# Reading a nanobody interface with a bacterial regulatory protein

The starting design was a nanobody that lay across the strands of its target, a bacterial regulatory protein, touching it with all three CDR loops and part of the framework. Every structure and outcome here was computed, and none was measured.

Target sequence: MKLPIDTTGMTFLAAGPPEPVLDYESKTPKVDENGAPLHSVQLVALNDGGAEVISVKVAGQPKGVSQGTTVKVAGLVATPWSMGDRSGVAYRADQIEPSQASRSAS

Starting nanobody: EVQLVESGGGLVQPGRSLTLSCAASGFITQDSLSTWYRQAPGKQRELVAFIFRGLTNYADSVKGRFTISRDNAKNSIYLQMNSLRPEDTALYYCAADELDNEESQGSDQYWGQGTQVTVSS

The predicted pose of the binder on its target:
């Protein structure tokens, strides 16, 4: 079940640059169903109750995101998972970008 | 198993400094979110500062006066508190969130018992 997250009132700080998501077994890049490479960004989510870290996967490579960048996170979805006696939550977003967008050279 | 023990609290005069320490008996690395919280009697718990990898952040009320740091060799997190004010009086807690793989997020949180800081004449 996919659970959309209401990000109203939350602040997200990137803990580092986007990193490629690698397949667990082969260590090769994971792609989404359209073939776009997945990247992960670790974010510290801040709200009234405190801080927590989430790793958020996104297709492509977010631009202008580095440690300390405040980011907007669009379409944040949590997917609970379980595998044997292990469980957790996977986070995916449609887009991660700096809250004040900056130009990147291409 | 992770156990967190805070130390360094005490009674101090306004304008003085204290250093709080949070010693971990288990796992604390740059991949752990380490946080200082405080709670005064009758008030809600307040986030004071966090450190995660090289990222630090502070509550507006302490910015410029408090500094969080980590010493990986000593498996310890510190909070340097300068220019203390009576409003900083609280029980200070260290917390750590364990992130041990890329597929699991924020699931295990460990807390210390707290160390009292009292700022009074």
């Amino acid at each position: 079940m996919k659970l959309p997250i209401d990000t109203t009132g939350m602040t997200f700080l990137a803990a580092g640059p986007p990193e490629p998501v690698l397949d667990y077994e082969s260590k090769t890049p994971k792609v989404d169903e359209n073939g776009a490479p997945l990247h992960s960004v670790q974010l510290v989510a801040l709200n009234d109750g405190g801080a927590e870290v989430i790793s958020v996967k996104v297709a492509g490579q977010p631009k202008g995101v580095s440690q300390g960048t405040t980011v907007k996170v669009a379409g944040l979805v949590a997917t609970p998972w379980s595998m044997g006696d292990r469980s957790g939550v996977a986070y995916r977003a449609d887009q991660i970008e700096p809250s004040q967008a900056s130009r990147s050279a291409s | 198993e992770v156990q967190l023990v805070e130390s360094g609290g005490g009674l101090v005069q306004p304008g003085r400094s204290l250093t709080l320490s949070c010693a971990a008996s288990g796992f604390i690395t740059q991949d752990s979110l380490s946080t200082w919280y405080r709670q005064a009697p009758g008030k809600q718990r307040e986030l004071v500062a966090f450190i995660f990898r090289g990222l630090t952040n502070y509550a507006d009320s302490v910015k410029g006066r408090f500094t969080i740091s980590r010493d990986n060799a000593k498996n310890s997190i510190y909070l340097q508190m300068n220019s203390l004010r009576p409003e900083d009086t609280a029980l200070y807690y260290c917390a750590a969130d364990e992130l041990d793989n890329e597929e699991s997020q924020g699931s295990d949180q460990y807390w210390g018992q707290g160390t009292q800081v009292t700022v009074s004449s």

Leu33 in CDR1 rested on target Ala51, Glu52 and Val53, while framework Tyr37 and Leu47 met neighbouring target Gly50. In CDR2, Phe50 and Phe52 covered a largely nonpolar target patch including Leu13, Ala15, Val44 and Leu46. CDR3 placed Leu99 against target Val53 and paired Glu103 with target Lys57. Each mutant was made from, and compared with, the working design, meaning the best one so far.

## 1. Asp97 to Gln

Asp97 in CDR3 only grazed target Ala51. With Gln in its place, the modelled interaction got stronger, and this mutant became the working design.

Gln97 lay against target Glu52 and Val53 and hydrogen-bonded to the Val53 backbone. The longer, neutral side chain probably reached the strand more easily while removing a negative charge near target Glu52. The gain came despite losses elsewhere, including the salt bridge from binder Glu103 to target Lys57.

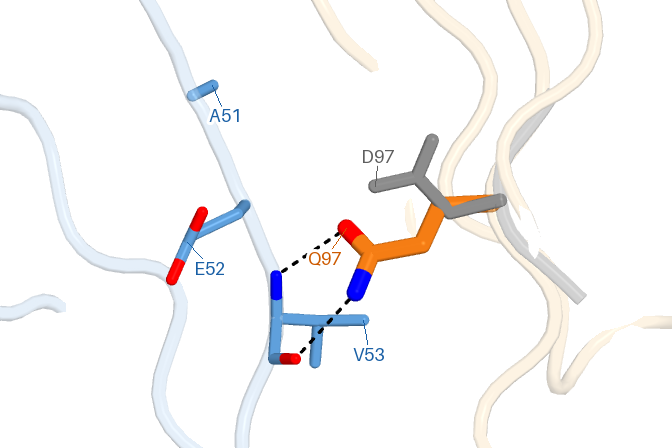
Asp97 to Gln, with the old side chain in gray, the new one in orange, and target Ala51, Glu52 and Val53 in blue. These views use one predicted model apiece and draw its polar contacts as dashes; only those that persist from model to model count as bonds in the text.

## 2. Leu33 to Asn, Phe50 to Ile, Arg53 to Gly, Leu55 to Lys

Binder Leu33 and Phe50 covered the nonpolar surface around target Val44. Binder Arg53 brushed target Gln42, and Leu55 touched target Ala15 and Gln67. The modelled interaction became far weaker.

No reliable pose emerged, so new contacts could not be read. Loss of hydrophobic cover is a plausible cause, though no single mutation can be blamed.

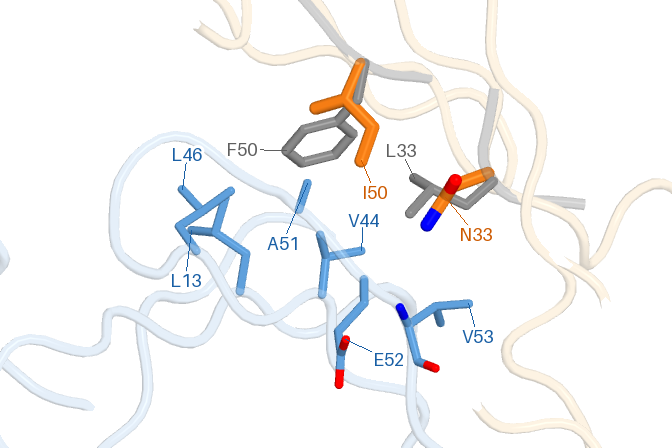
Leu33 to Asn and Phe50 to Ile, laid onto the earlier pose near target Leu13, Val44, Leu46 and Val53.

## 3. Asn57 to Gly, Gln97 to Gly, Leu99 to Ala, Asn101 to Val

Binder Asn57 touched target Leu13, and Gln97 held the target Val53 backbone. Leu99 met target Gln42, Val53 and Ile54, while Asn101 skimmed target Ser55 and Lys57. Together, the mutations weakened the modelled interaction.

Neither glycine kept a steady contact, Ala99 reached only target Val53, and Val101 remained peripheral. Trimming side chains probably loosened the hold on this strand.

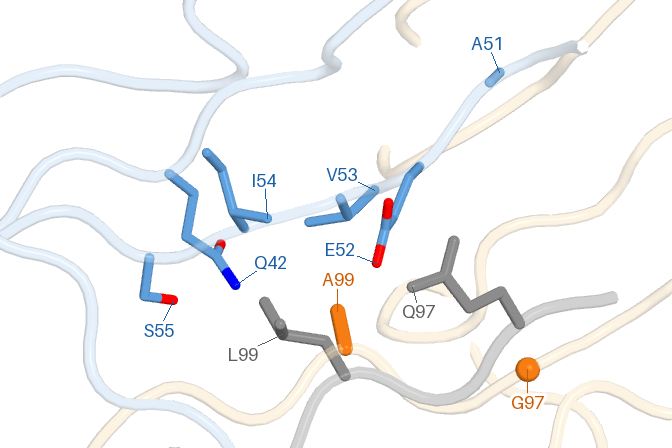
Leu99 to Ala and Gln97 to Gly, with target Gln42 and the strand from Ala51 to Ser55.

## 4. Phe52 to Asn, Leu55 to Ile

In CDR2, Phe52 covered target Ala15, Val44 and Val53, and Leu55 touched target Ala15 and Gln67. This mutant had a weaker modelled interaction.

Ile55 kept the same partners. Asn52 still met target Val44 and hydrogen-bonded to target Gln42, as binder Arg53 now did, but it left target Ala15 and Val53. The polar bonds apparently did not repay the lost nonpolar contact.

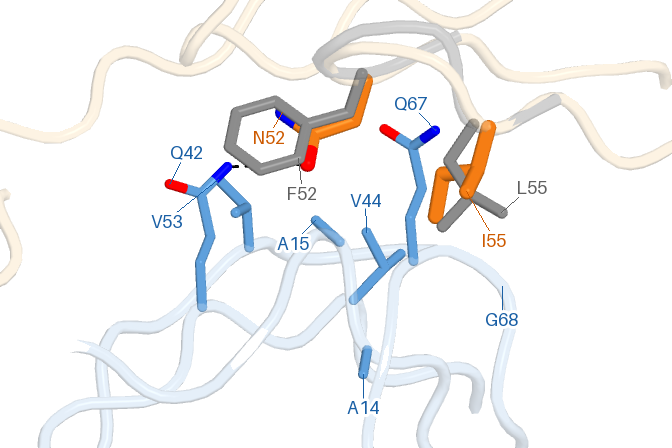
Leu55 to Ile and Phe52 to Asn, with target Ala15, Gln42, Val44, Val53 and Gln67.

## 5. Phe52 to Ile, Arg53 to Lys, Asn101 to Gly, Gly106 to Thr

Binder Phe52 sat on target Ala15, Val44 and Val53. The others made only glancing contacts: Arg53 with target Gln42, Asn101 with target Ser55 and Lys57, and Gly106 with target Gly88. The modelled interaction grew stronger, and all four mutations were carried forward.

Unlike Asn, Ile52 kept target Ala15 and Val53, suggesting that a nonpolar side chain could serve here without a ring. Lys53 hydrogen-bonded to target Gln42 and, through its backbone, to target Gln67. Thr106 met target Trp81, Gly101 had no steady partner, and binder Glu103 gained a salt bridge to target Lys30. The credit belongs to the set as a whole.

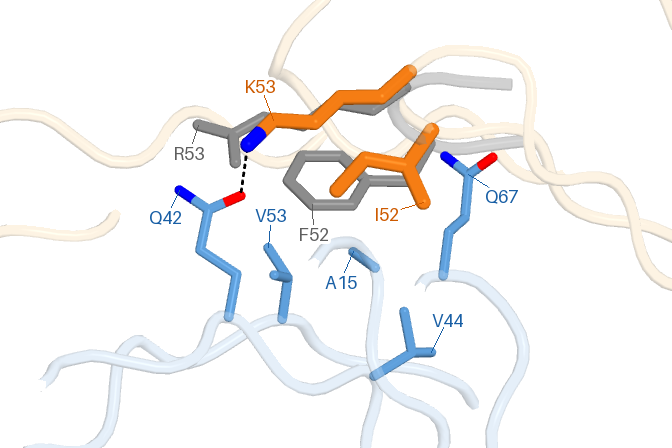
Phe52 to Ile and Arg53 to Lys, with target Ala15, Gln42, Val44, Val53 and Gln67.

## 6. Phe50 to Asp, Ile52 to Leu

Binder Phe50 lay on target Val44 and Leu46, and Ile52 on target Ala15 and Val53. A far weaker modelled interaction followed.

The nanobody could not be placed with confidence. Asp50 is the likelier culprit, since burying a charge against nonpolar side chains is costly, but it was not tested alone.

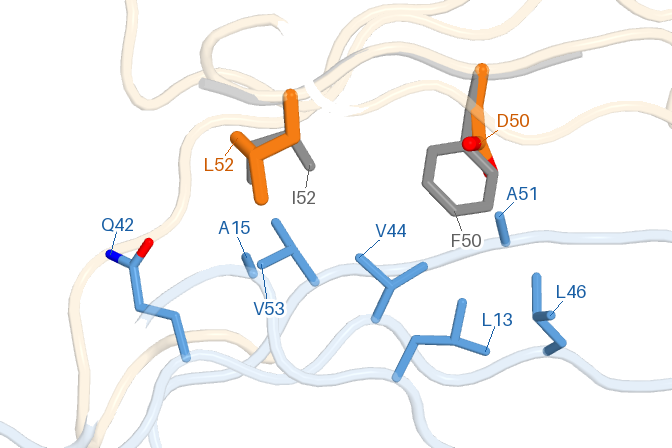
Ile52 to Leu and Phe50 to Asp, laid onto the earlier pose near target Ala15, Val44, Leu46 and Val53.

## 7. Leu33 to Met, Gln97 to Glu

Binder Leu33 touched target Val44 and Ala51 through Val53, while Gln97 met target Glu52 and bonded to the Val53 backbone. The modelled interaction got weaker.

Met33 kept the same partners. Glu97 kept the hydrogen bond but lost contact with target Glu52, which suggests repulsion between the acids, although a poorer fit of Met remains possible.

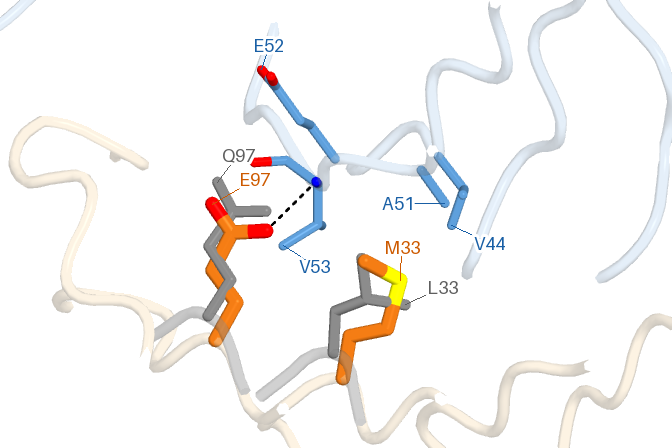
Leu33 to Met and Gln97 to Glu, with target Val44, Ala51, Glu52 and Val53.

## 8. Phe50 to Met, Lys53 to Asn, Leu99 to Tyr, Thr106 to Met

Binder Phe50 covered target Val44 and Leu46, and Lys53 bonded to target Gln42 and Gln67. Leu99 met target Gln42, Val53 and Ile54, and Thr106 touched target Trp81. These mutations left the modelled interaction weaker.

Met50 lost target Leu46, and Asn53 lost target Gln42. Tyr99 lay on target Val53 and Ser55, and Met106 moved to target Arg86. Several small losses of fit may have added up.

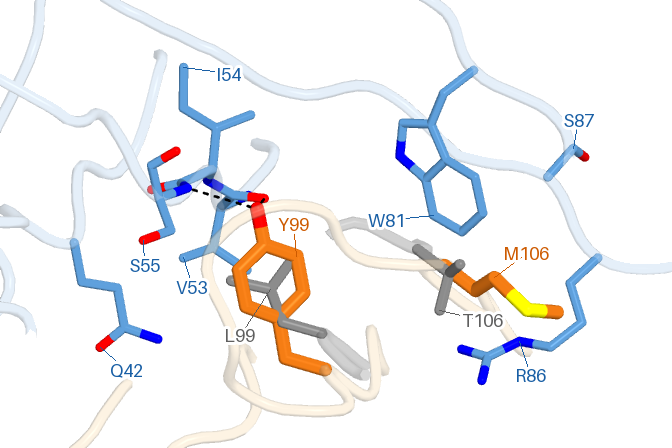
Leu99 to Tyr and Thr106 to Met, with target Val53, Ile54, Ser55, Trp81 and Arg86.

## 9. Gln105 to Glu, Gln109 to Lys

In CDR3, Gln105 touched target Ser55 and shared a backbone hydrogen bond with target Val89, while Gln109 had no lasting contact. The modelled interaction strengthened, making this the new working design.

Glu105 kept the backbone bond, formed a salt bridge with target Lys57, hydrogen-bonded to target Trp81 and nestled against target Trp81, Val89 and Ala90. Lys109 formed a salt bridge with target Glu52. Each new charge found an opposite one, which probably explains the gain, though their shares are unknown.

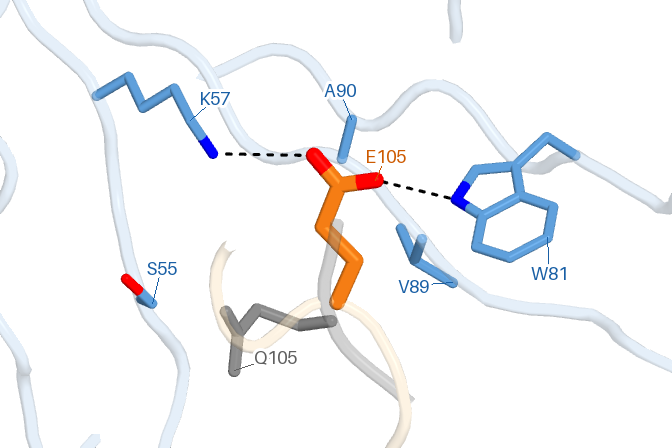
Gln105 to Glu, with target Ser55, Lys57, Trp81, Val89 and Ala90.

## 10. Ile52 to Leu, Glu103 to Asn, Glu105 to Phe, Thr106 to Ser

Binder Ile52 touched target Ala15 and Val53. Glu103 paired with target Lys30 and Lys57, Glu105 engaged target Lys57, Trp81 and Val89, and Thr106 bonded to the target Ser87 backbone. The modelled interaction came out weaker.

Leu52 kept its partners, but Ser106 had no steady one. Asn103 touched target Val89, and Phe105 met target Trp81 and Ser87. Losing the salt bridges of both glutamates is a likely cause.

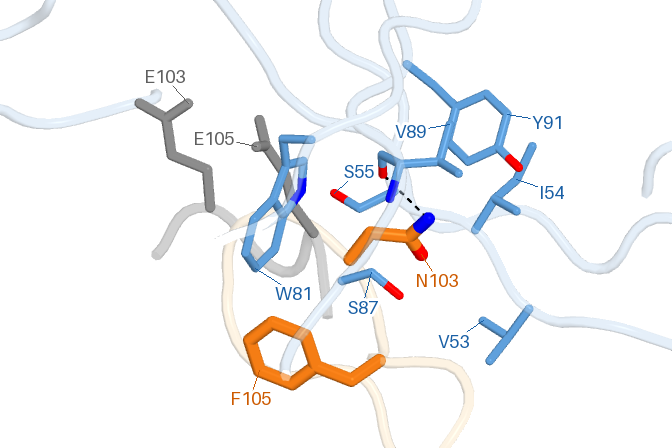
Glu105 to Phe and Glu103 to Asn, with the old binder laid onto the new pose near target Trp81, Ser87 and Val89.

## 11. Leu33 to Asp, Leu99 to Val, Glu105 to Ile, Thr106 to Met

Binder Leu33 and Leu99 together lined the target strand from Ala51 to Ser55. Glu105 bonded to target Lys57, Trp81 and Val89, and Thr106 to target Ser87. Here the modelled interaction weakened sharply.

Asp33 retained only target Val53, and Val99 scarcely reached target Gln42. Ile105 touched target Trp81 without polar bonds, and Met106 met target Gly88 and Val89. Binder Gln97 also lost its hydrogen bond. Disturbing nonpolar contact and charge pairing at once probably explains the large drop.

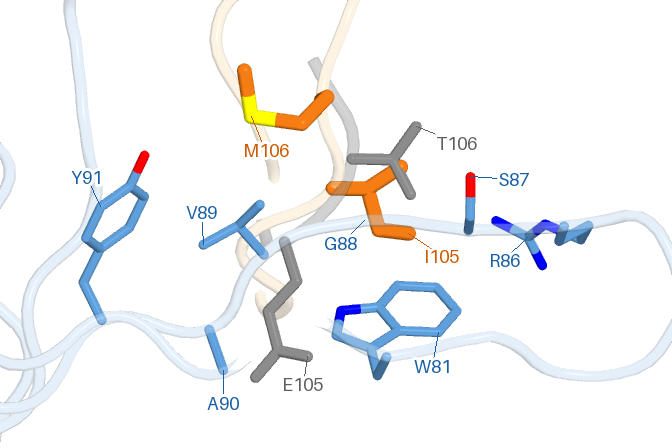
Glu105 to Ile and Thr106 to Met, with target Trp81 and Arg86 through Tyr91.

## 12. Phe50 to Ser, Ile52 to Met, Leu55 to Tyr, Gln97 to Leu

Binder Phe50 and Ile52 covered the target's nonpolar patch, Leu55 touched target Gln67 and Gly68, and Gln97 bonded to target Val53. The modelled interaction was much weaker.

There was no trustworthy pose to inspect. On chemical grounds, Ser50 would cover little of the patch, and the Leu97 side chain could not hydrogen-bond, so either may have contributed.

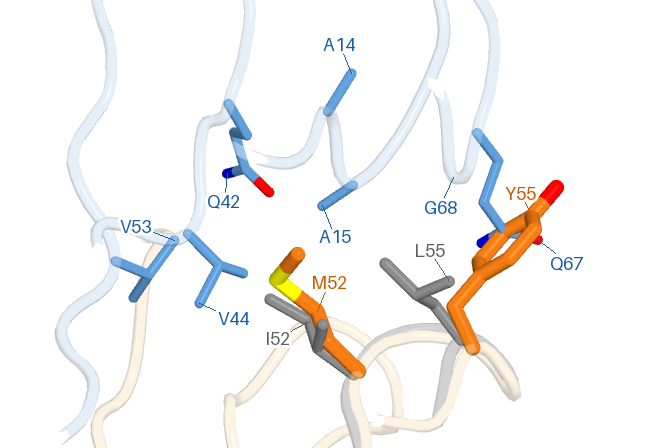
Leu55 to Tyr and Ile52 to Met, laid onto the earlier pose near target Ala15, Val53, Gln67 and Gly68.

## 13. Ser104 to Phe

Ser104 in CDR3 lightly brushed target Gln42 and Ser55. The mutation left the modelled interaction about the same and was not kept.

Phe104 lay against target Trp81 and Met83, but binder Glu103 lost its salt bridge to target Lys57. Gains and losses along the loop may have cancelled.

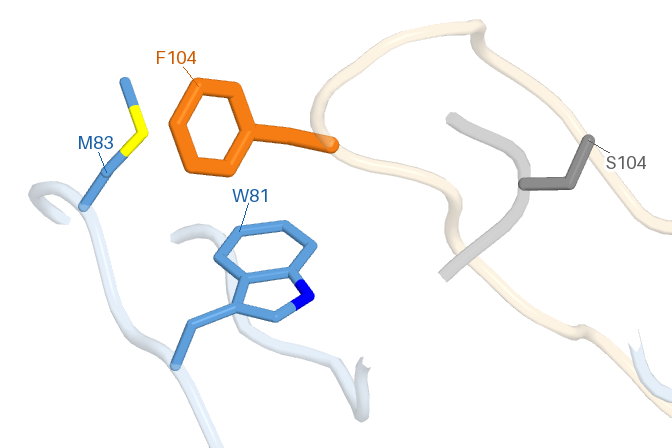
Ser104 to Phe, with the old binder laid onto the new pose beside target Trp81 and Met83.

## 14. Asp31 to Gln, Leu55 to His, Leu99 to Ile, Lys109 to Trp

Binder Asp31 grazed target Gln42, and Leu55 touched target Gln67 and Gly68. Leu99 spanned target Val53 to Ser55, and Lys109 paired with target Glu52. The modelled interaction got far weaker.

Gln31 made no steady contact, and His55 kept the old partners. Ile99 reached only target Val53, while Trp109 touched target Glu52 with no charge to offer it. These last changes plausibly mattered most, though neither was isolated.

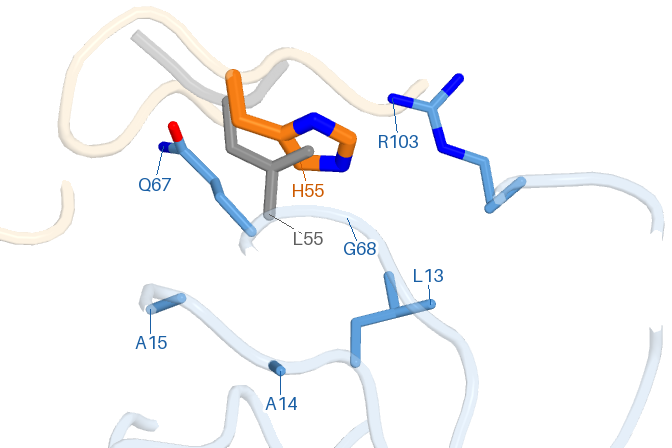
Leu55 to His, with target Leu13, Ala14, Ala15, Gln67 and Gly68.

## 15. Phe50 to Trp

Binder Phe50 rested on target Leu13, Val44 and Leu46. With Trp there, the modelled interaction was essentially unchanged, so the working design kept Phe.

Trp50 held the same partners and added target Ala51. The patch seemed to accept a larger ring without rewarding it.

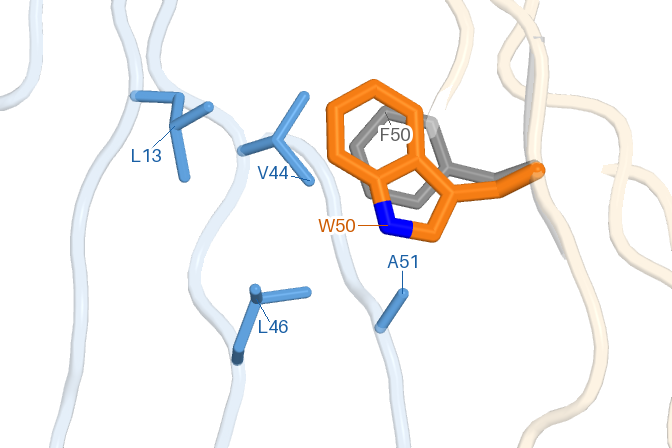
Phe50 to Trp, with target Leu13, Val44, Leu46 and Ala51.

## 16. Phe50 to Tyr, Gln97 to His, Leu99 to Tyr, Glu103 to Tyr

Binder Phe50 covered target Leu13, Val44 and Leu46. Gln97 and Leu99 lined target Glu52 through Ser55, and Glu103 paired with target Lys30 and Lys57. This combination greatly weakened the modelled interaction.

Tyr50 kept only target Val44, Tyr99 only target Ser55, and Tyr103 just skimmed target Lys57. His97 preserved the old contacts. New hydrogen bonds, from His97 to target Glu52 and Tyr99 to target Ser55, apparently could not offset the lost salt bridges and nonpolar contact.

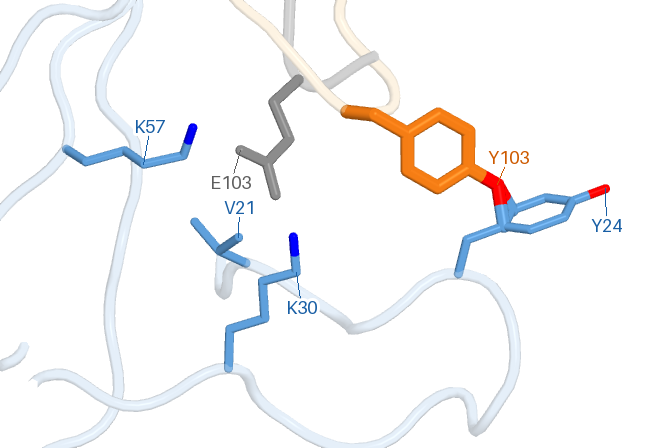
Glu103 to Tyr, with target Val21, Tyr24, Lys30 and Lys57.

## The resulting design

Mutant 9 was the best overall, with a confidently predicted interface and a far stronger modelled interaction than the starting design. It carried Asp97 to Gln from mutant 1; Phe52 to Ile, Arg53 to Lys, Asn101 to Gly and Gly106 to Thr from mutant 5; and its own Gln105 to Glu and Gln109 to Lys.

Final nanobody: EVQLVESGGGLVQPGRSLTLSCAASGFITQDSLSTWYRQAPGKQRELVAFIIKGLTNYADSVKGRFTISRDNAKNSIYLQMNSLRPEDTALYYCAAQELDGEESETSDKYWGQGTQVTVSS

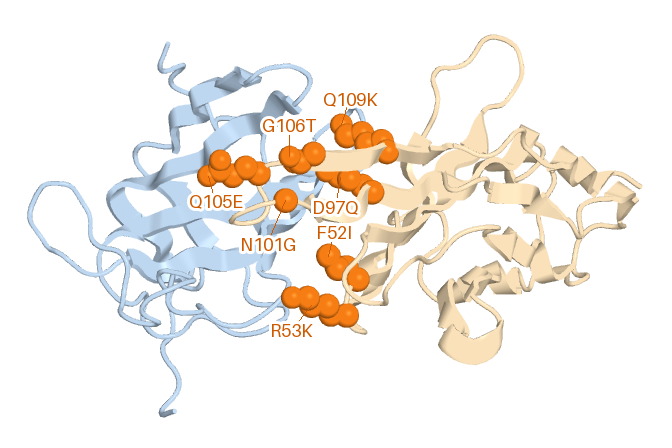
The whole final complex, with the target in pale blue, the binder in pale orange and side chains that differ from the start as orange spheres.

## What this target wants from a binder

The predictions favored a nonpolar centre, with binder Leu33, Ile52 and Leu99 gathered around target Val53, and Phe or Trp at binder position 50 over target Leu13, Val44 and Leu46. Beside it they favored neutral Gln97 bonding to the target Val53 backbone, the only gain traced to a single mutation.

Around that centre they favored matched polar groups. Binder Glu103 faced target Lys30 and Lys57, Glu105 faced target Lys57 and Trp81, and Lys109 faced target Glu52. Binder Lys53 and Thr106 supplied hydrogen bonds to target Gln42 and Ser87, respectively.

The warnings are less certain, because most came from combined mutations. The predictions disfavored small or polar replacements in the nonpolar centre, substitutes for binder Leu99, an acid at binder position 97, and removal of the paired CDR3 charges. Larger aromatic side chains at binder positions 50 and 104 added contacts but brought no predicted gain in binding.